# Side-chain swaps in a nanobody designed against RidA

The target is the bacterial enamine deaminase RidA.

Target sequence: MGDVRRELSNPPGVHPPQAHYSHVARAGQTLYISGQLAMDASGAVVGVGDARAQARQCYANLTAILAHYGGRLGHLVKTTTYITHWAYRPLVAAARDELFPAPPYPANTLVVVQGLAEPQFLVEIEGIAVLD

Starting nanobody, numbered sequentially rather than by an antibody scheme: QVQLVETGGGLVQPGGSLRLSCTASGFTFLDSIMNWVRQAPGKGLEWLSGIIVIVDTKSYADSVKGRFTISRDNAKNTLYLQMNSLQPDDTAVYFCARGGFGPDEGGISRFDYWGQGTQVTVSS

A model of the two together, with the target as the first chain:
Amino acid sequence: MGDVRRELSNPPGVHPPQAHYSHVARAGQTLYISGQLAMDASGAVVGVGDARAQARQCYANLTAILAHYGGRLGHLVKTTTYITHWAYRPLVAAARDELFPAPPYPANTLVVVQGLAEPQFLVEIEGIAVLD
Amino acid sequence: QVQLVETGGGLVQPGGSLRLSCTASGFTFLDSIMNWVRQAPGKGLEWLSGIIVIVDTKSYADSVKGRFTISRDNAKNTLYLQMNSLQPDDTAVYFCARGGFGPDEGGISRFDYWGQGTQVTVSS
């Protein structure tokens, strides 16, 4: 148990939050990371109509967030992957296979949803990481 | 174990070009942010360029913008720096490093792995 400090932050290297939320809540060595959308650090939407490119950008955002805390994608313990159509599943899987080429793999939930924050977003990925 | 090995340094005349390579091993290259940094004689470390590997997003220091190009070959786990229009004040040891994207408030001190460096000498 012990004291757990809570820190809410918006690390550099990703777009500003698009509403009233933080990109990250840190509690001890655990990071709770808001769902990442296919927006680059400038706030531009990338990969319109291209779920694989959008998944890559979601993971790039997670990479930048984790790097701020000295972490990498290998520190993820859980991801939740939202897609807006079944056809995007193999495209998101291809991007994930590139980034997690060998076990162990983070736990994951993949779900098809009716929509995301805007119609051009096809993929959203949130995560929980445990730092060393 | 993480290894970063720079090659391609050497002696070049002013106005010349060199291409540096950095071969990475011991980590997943695609989920990394890679950077080039140099140290001129008697000077501190200067961040030059960074790349978010999976999406090929690039950033450059003003001092090298337009002359230097960062790139990578994901199949070879290799980072590159193409240096054109070299001048004597580009003389330095050049390092590749893994870390965050560009110089943040903590500077380059947050980069966690560094290569051994490769010497670039621009001499008239």

All structures and binding effects described here are computed predictions that would have to be confirmed by experiment.

## 1. Asp31Leu + Ser32Leu

With Asp31Leu + Ser32Leu in the binder's CDR1, predicted affinity decreases sharply. In the starting design, Asp31 rests against target Leu73 and Ser32 only grazes target Thr63, whereas the variant has no reliable bound pose. Two leucines may crowd this spot or remove useful polarity, but their effects cannot be separated. The starting design remains the parent sequence.

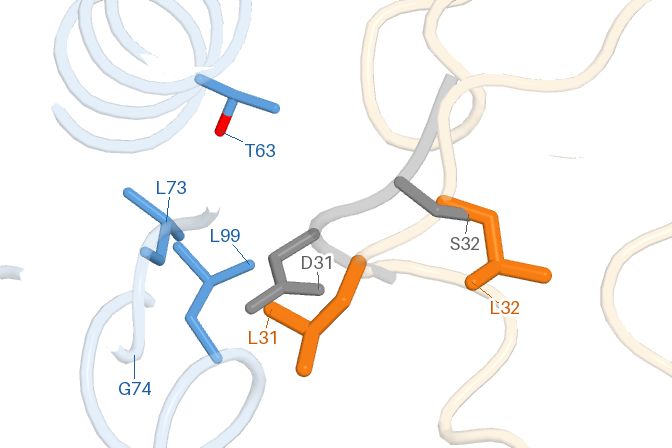
Asp31Leu + Ser32Leu, with old side chains in gray, new ones in orange, and target Thr63, Leu73, Gly74 and Leu99 in blue. The close-ups each come from a single predicted structure, whose polar contacts are dashed; only those that persist from model to model count as bonds in the text.

## 2. Thr28Arg

The CDR1 swap Thr28Arg is predicted to be strongly deleterious and is dropped. Thr28 makes only marginal contact with target Pro101, and with arginine the binder can no longer be placed with confidence. A long, positively charged side chain may be hard to accommodate beside this target loop.

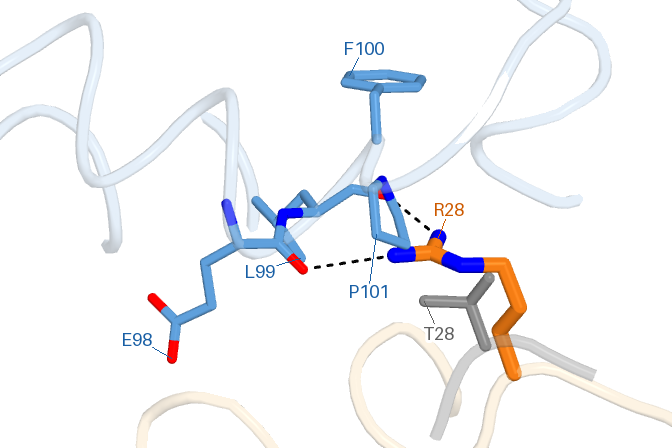
Thr28Arg beside target Glu98, Leu99, Phe100 and Pro101.

## 3. Thr28Asn

Predicted affinity increases with Thr28Asn. Where threonine hardly reaches target Pro101, asparagine packs against it and forms hydrogen bonds to the backbone of target Glu98 and Leu99. A neutral amide can pair with exposed backbone groups without bringing a charge into the interface, which plausibly explains the gain. This variant becomes the parent sequence.

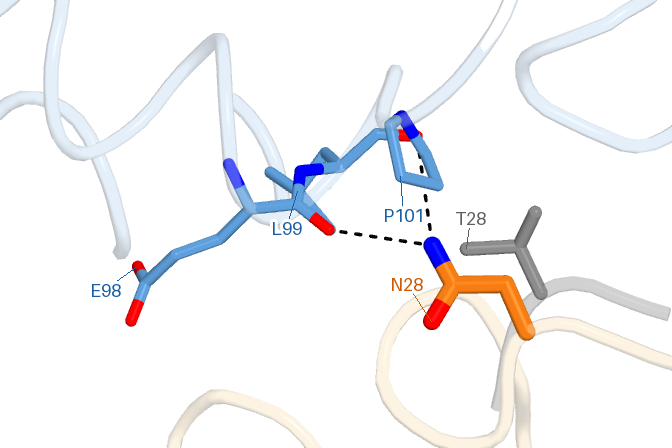
Thr28Asn with target Glu98, Leu99 and Pro101.

## 4. Asp31Asn

Asp31Asn is predicted to be deleterious, so the parent sequence keeps its aspartate. Asparagine preserves the contact with target Leu73 and adds a hydrogen bond to the backbone of target Leu99, while binder Asp104 gains contact with target Pro12. These additions do not explain the decline. One possibility is that the negative charge is useful near target Arg72.

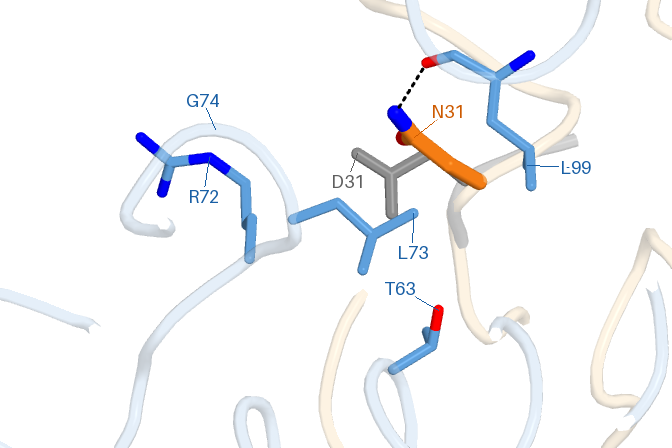
Asp31Asn among target Thr63, Arg72, Leu73 and Leu99.

## 5. Ile33Val + Val55Gln

Combining Ile33Val in CDR1 with Val55Gln in CDR2 decreases predicted affinity, and neither swap is kept. Ile33 lies against target Thr63 and Ala64, while the smaller valine touches Ala67 instead. Gln55 retains the contacts with target Arg56, Gln57 and Ala60 and adds a hydrogen bond to Gln57, and binder Leu30 picks up target Leu99. Altered packing at position 33 or the cost of burying an amide at 55 could outweigh these additions.

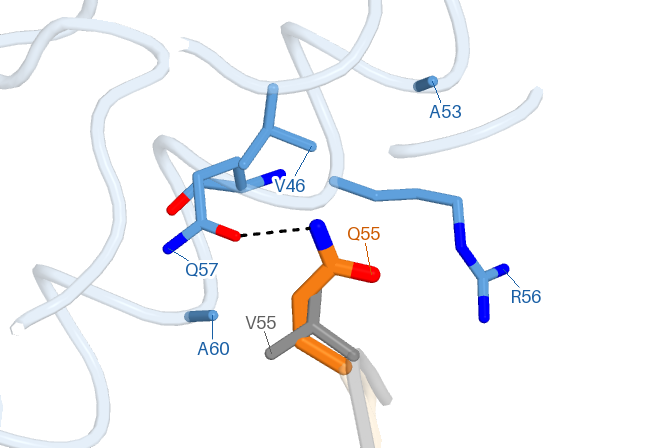
Val55Gln near target Ala53, Arg56, Gln57 and Ala60.

## 6. Ile54Glu

A large decrease in predicted affinity follows the CDR2 swap Ile54Glu, which is discarded. Isoleucine sits against target Arg56, Ala60 and Leu99, and glutamate yields no dependable pose. Although a carboxylate could in principle pair with Arg56, the alanine and leucine make this patch largely nonpolar, so a charge here probably loses its surrounding water without adequate compensation.

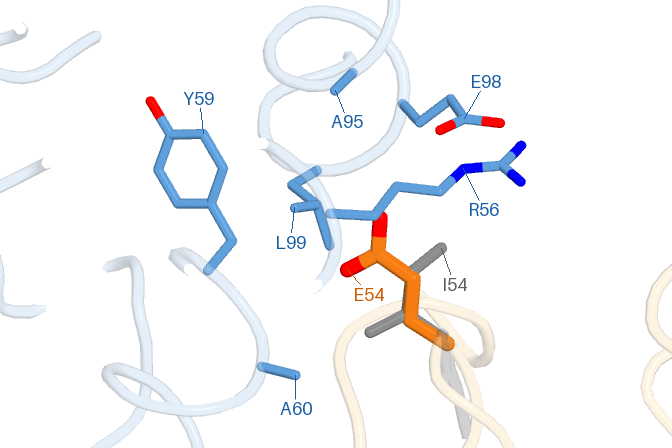
Ile54Glu laid onto the parent pose, with target Arg56, Tyr59, Ala60, Glu98 and Leu99.

## 7. Leu30Met + Ile33Ser

The pair Leu30Met + Ile33Ser is predicted to be highly deleterious and is not retained. In the parent sequence, Leu30 contacts target Glu98 and Ile33 covers target Thr63 and Ala64, but the variant's placement is uncertain. Serine removes most of the nonpolar surface at position 33, and methionine is more flexible than leucine. Either change could contribute.

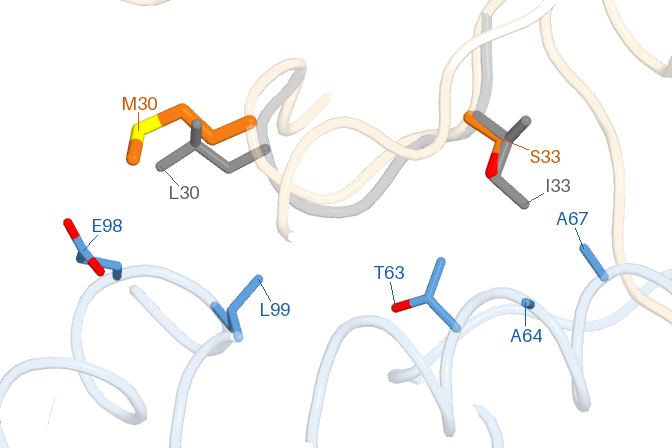
Leu30Met + Ile33Ser overlaid on the parent pose, with target Thr63, Ala64, Ala67, Glu98 and Leu99.

## 8. Ile33Asn + Ile54Glu

Predicted affinity decreases steeply for Ile33Asn + Ile54Glu, leaving the parent sequence unchanged. Together the two isoleucines cover target Arg56, Ala60, Thr63, Ala64 and Leu99, and their polar replacements give no credible complex. Because Ile54Glu alone already causes a large predicted loss, this variant says little about asparagine at position 33.

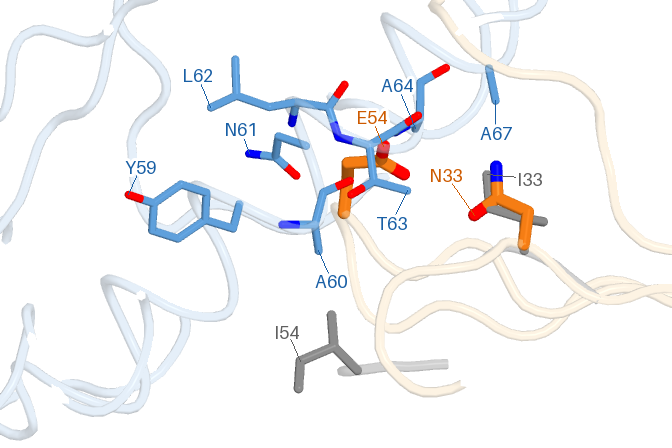
Ile33Asn + Ile54Glu placed on the parent pose, with target Tyr59, Ala60, Thr63, Ala64 and Ala67.

## 9. Leu30Arg

Leu30Arg greatly decreases predicted affinity, and leucine stays. Leu30 packs against target Glu98, so arginine might seem to offer a salt bridge, yet no well-defined pose emerges. The position may depend on nonpolar contact with the glutamate's carbon atoms, and nearby target Arg56 could repel another positive charge.

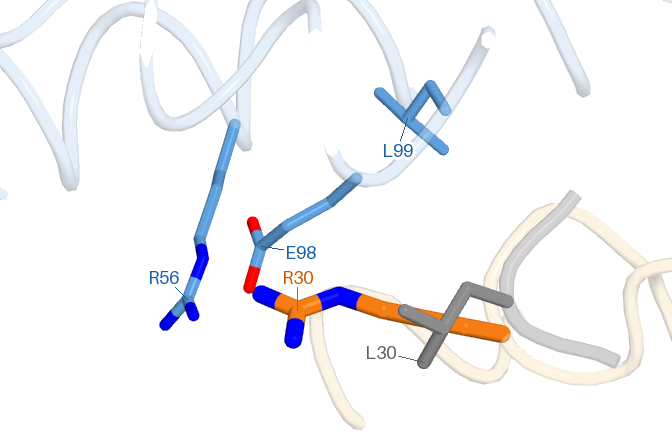
Leu30Arg superimposed on the parent pose, with target Arg56, Glu98 and Leu99.

## 10. Gly100Ile

In CDR3, Gly100Ile is predicted to be beneficial. Glycine scarcely contacts target Ala67, whereas isoleucine packs against it, and binder Asp31 also gains a hydrogen bond to target Thr63. A small alanine leaves room on a helix surface for a larger nonpolar partner, and filling that space is a likely source of the gain. Ile100 joins Asn28 in the parent sequence.

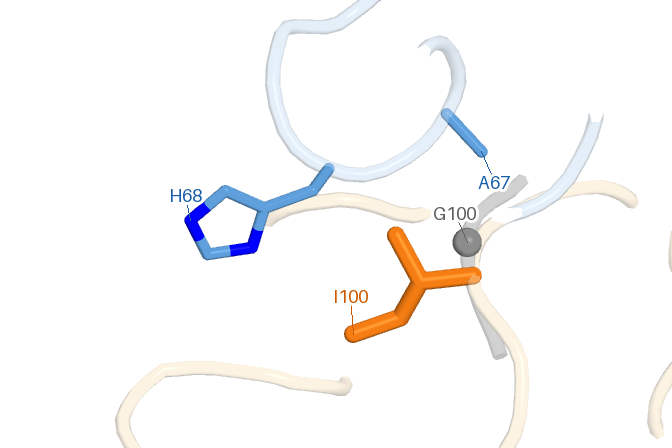
Gly100Ile next to target Ala67 and His68.

## 11. Asn28Asp + Val55Ile

The variant Asn28Asp + Val55Ile is predicted to be strongly deleterious and is set aside. In the parent sequence, Asn28 bonds to the backbone of target Glu98 and Leu99, and Val55 fits against target Arg56, Gln57 and Ala60. No trustworthy pose remains after the swaps. Aspartate's charged side chain cannot donate hydrogen bonds and may be repelled by Glu98, although crowding by the larger Ile55 is also possible.

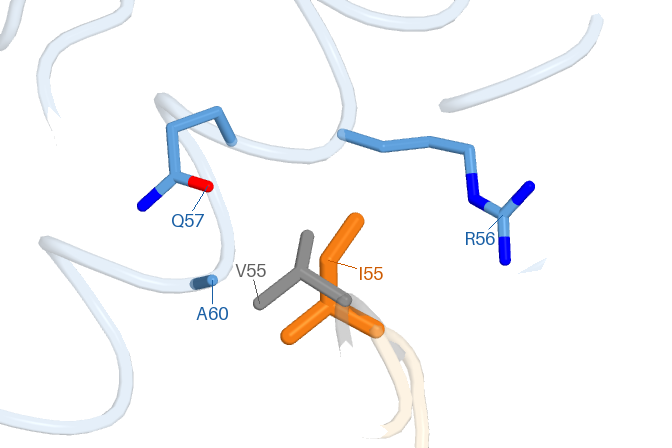
Val55Ile with target Arg56, Gln57 and Ala60.

## 12. Ile33Trp

With Ile33Trp, predicted affinity decreases by a wide margin, so isoleucine is retained. Its packing against target Thr63 and Ala64 gives way to an unresolved binding arrangement. Tryptophan is also hydrophobic, but its rigid double ring is probably too large for the space against this helix.

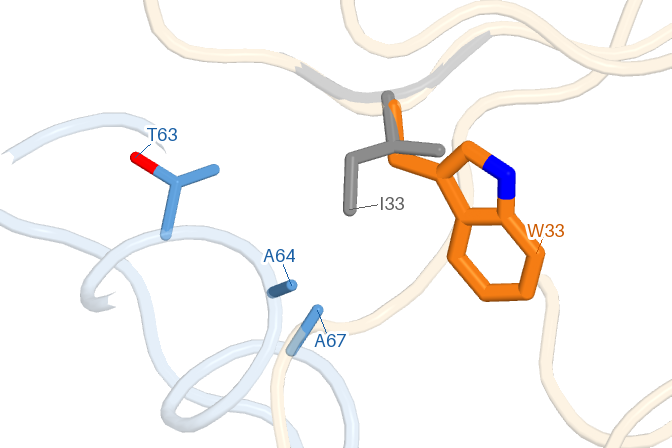
Ile33Trp laid onto the parent pose, facing target Thr63, Ala64 and Ala67.

## 13. Asn28Gln + Arg110Lys

Asn28Gln + Arg110Lys, spanning CDR1 and CDR3, increases predicted affinity. Gln28 keeps the hydrogen bond to the backbone of target Leu99 but gives up the bond to Glu98 and the contact with Pro101. Lys110 leans against target His68, where arginine bonds to the backbone. Elsewhere, binder Leu30 gains contact with target Leu99, while binder Asp31 loses hydrogen bonds to target Thr63 and the Leu73 backbone.

The contacts do not readily explain the gain, though better nonpolar packing may offset the lost bonds. Neither swap can be credited alone, and both enter the parent sequence.

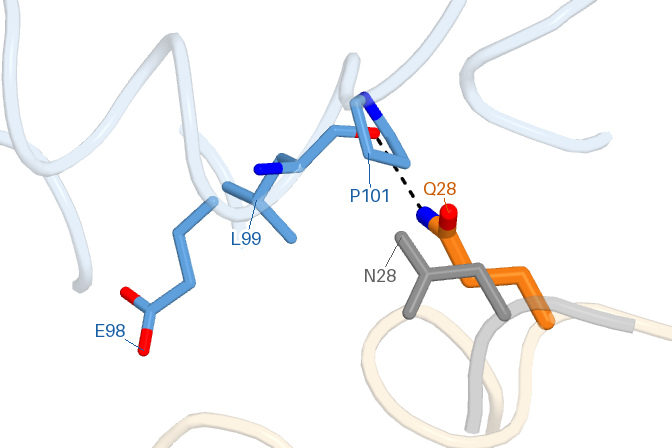
Asn28Gln beside target Glu98, Leu99 and Pro101.

## 14. Gly99Leu

The CDR3 swap Gly99Leu is predicted to be severely deleterious and is rejected. Binder Gly99 only brushes target Ala67, and the leucine variant has no convincing pose. Glycine may be needed for the shape of the loop, or there may be no room for a side chain.

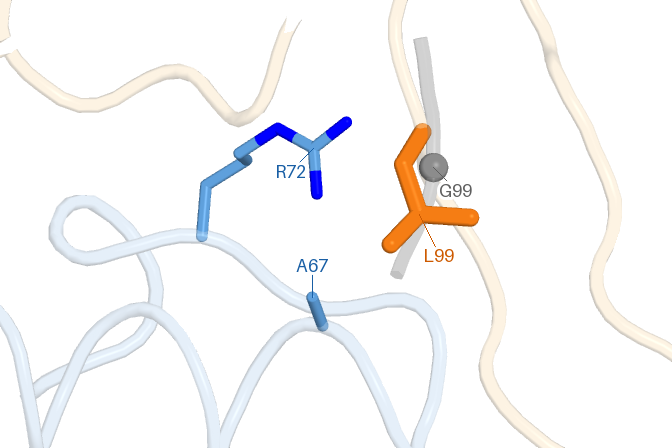
Binder Gly99Leu near target Ala67 and Arg72.

## 15. Ile52Gln + Arg98Glu

Predicted affinity decreases with Ile52Gln + Arg98Glu, and the parent sequence stands. In CDR2, Gln52 keeps the contact with target Ala60 and adds a hydrogen bond to its backbone. In CDR3, binder Glu98 replaces a like-charge approach to target Arg72 with a salt bridge. Arg72 also gains a salt bridge to binder Asp31 and a backbone hydrogen bond with binder Gln28, and binder Ile100 reaches target Ala64.

Against this, binder Phe101 and Lys110 lose their respective contacts with target Gly13 and His68. Those losses, or the burial of polar groups, may cost more than the new pairings return.

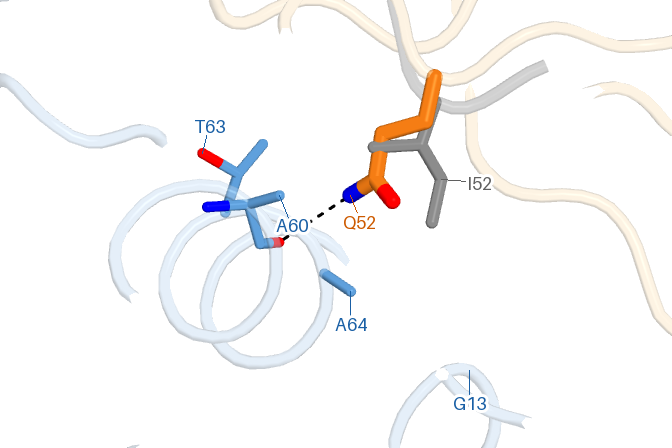
Ile52Gln with target Gly13, Ala60, Thr63 and Ala64.

## 16. Asp31Tyr

Asp31Tyr brings a large decrease in predicted affinity and is not carried forward. Aspartate lies against target Leu73, while tyrosine leaves the binder without a reliable position. The ring may be too bulky, and all three replacements tried here remove a negative charge, which may also matter.

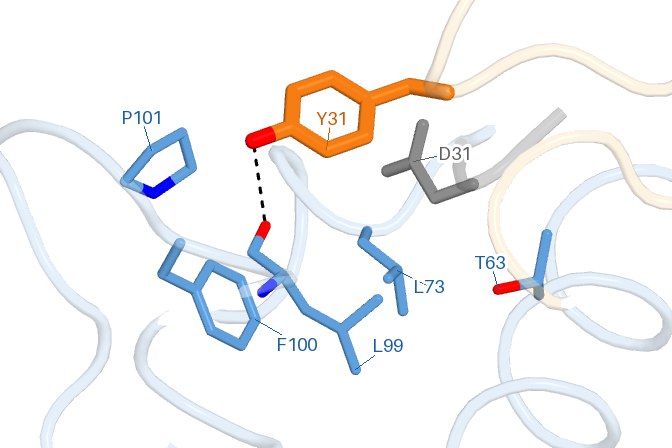
Asp31Tyr among target Thr63, Leu73, Leu99, Phe100 and Pro101.

## 17. Gly99Ala

Gly99Ala is predicted to be strongly deleterious, so glycine remains. Its glancing contact with target Ala67 is again replaced by an uncertain pose. That a single methyl group is so poorly tolerated suggests a very tight space, or a backbone conformation that only glycine adopts easily.

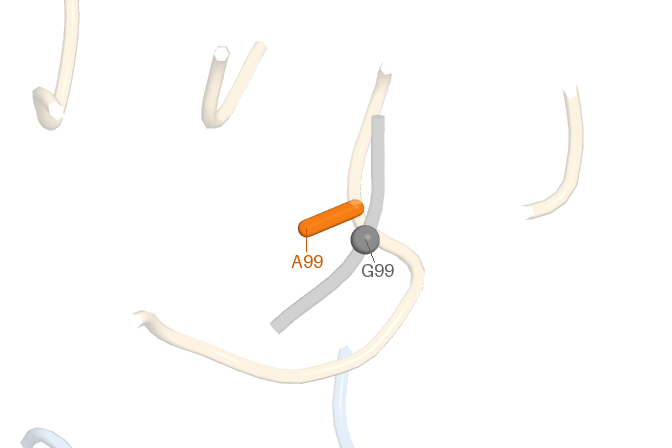
Binder Gly99Ala, with no target residue close enough to be drawn.

## 18. Gln28Tyr

For Gln28Tyr, predicted affinity decreases, and glutamine is kept. Tyrosine exchanges the hydrogen bond to the backbone of target Leu99 for one to the Glu98 backbone, and it lies against target Glu98, Leu99 and Pro101. The broader contact does not account for the result. An amide may simply meet this stretch of backbone with better geometry.

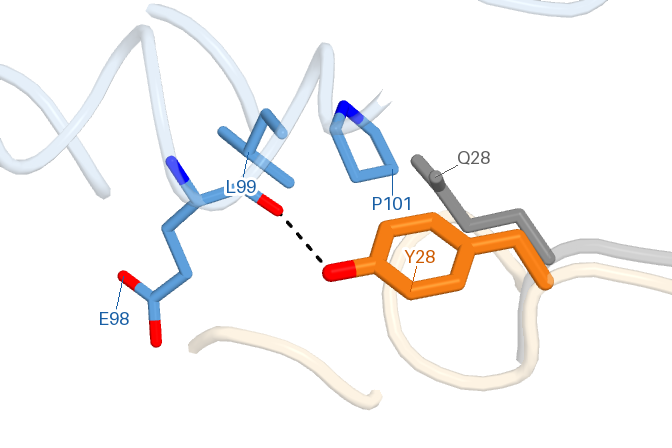
Gln28Tyr with target Glu98, Leu99 and Pro101.

## Resulting design and target preferences

The best design carries Thr28Gln + Gly100Ile + Arg110Lys, and its predicted affinity is far higher than that of the starting nanobody, with a confidently modelled interface.

Final sequence: QVQLVETGGGLVQPGGSLRLSCTASGFQFLDSIMNWVRQAPGKGLEWLSGIIVIVDTKSYADSVKGRFTISRDNAKNTLYLQMNSLQPDDTAVYFCARGIFGPDEGGISKFDYWGQGTQVTVSS

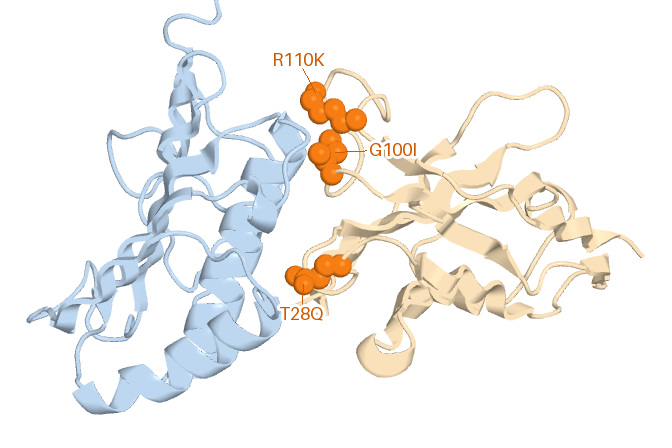
The whole final complex, with the target in pale blue, the binder in pale orange and side chains that differ from the start as orange spheres.

The predictions favor medium-sized aliphatic side chains along the target helix from Arg56 to His68. Binder Ile52, Ile54 and Val55 surround target Ala60, Ile33 covers target Thr63 and Ala64, and Ile100 extends the packing to target Ala67. Alongside these, binder Leu30 meets target Glu98 and Leu99, Phe101 meets target Gly13, and Lys110 meets target His68, although the lysine's own contribution is not isolated.

At binder position 28, the preferred side chain is a neutral amide that bonds to the target backbone around Leu99. The predictions also favor keeping binder Asp31 against target Leu73 and glycine at binder position 99. They disfavor arginine at 28 or 30, glutamate at 54, and large aromatic rings at 28, 31 or 33. Extra hydrogen bonds or salt bridges do not by themselves raise predicted affinity, and appear not to be worth a loss of nonpolar fit.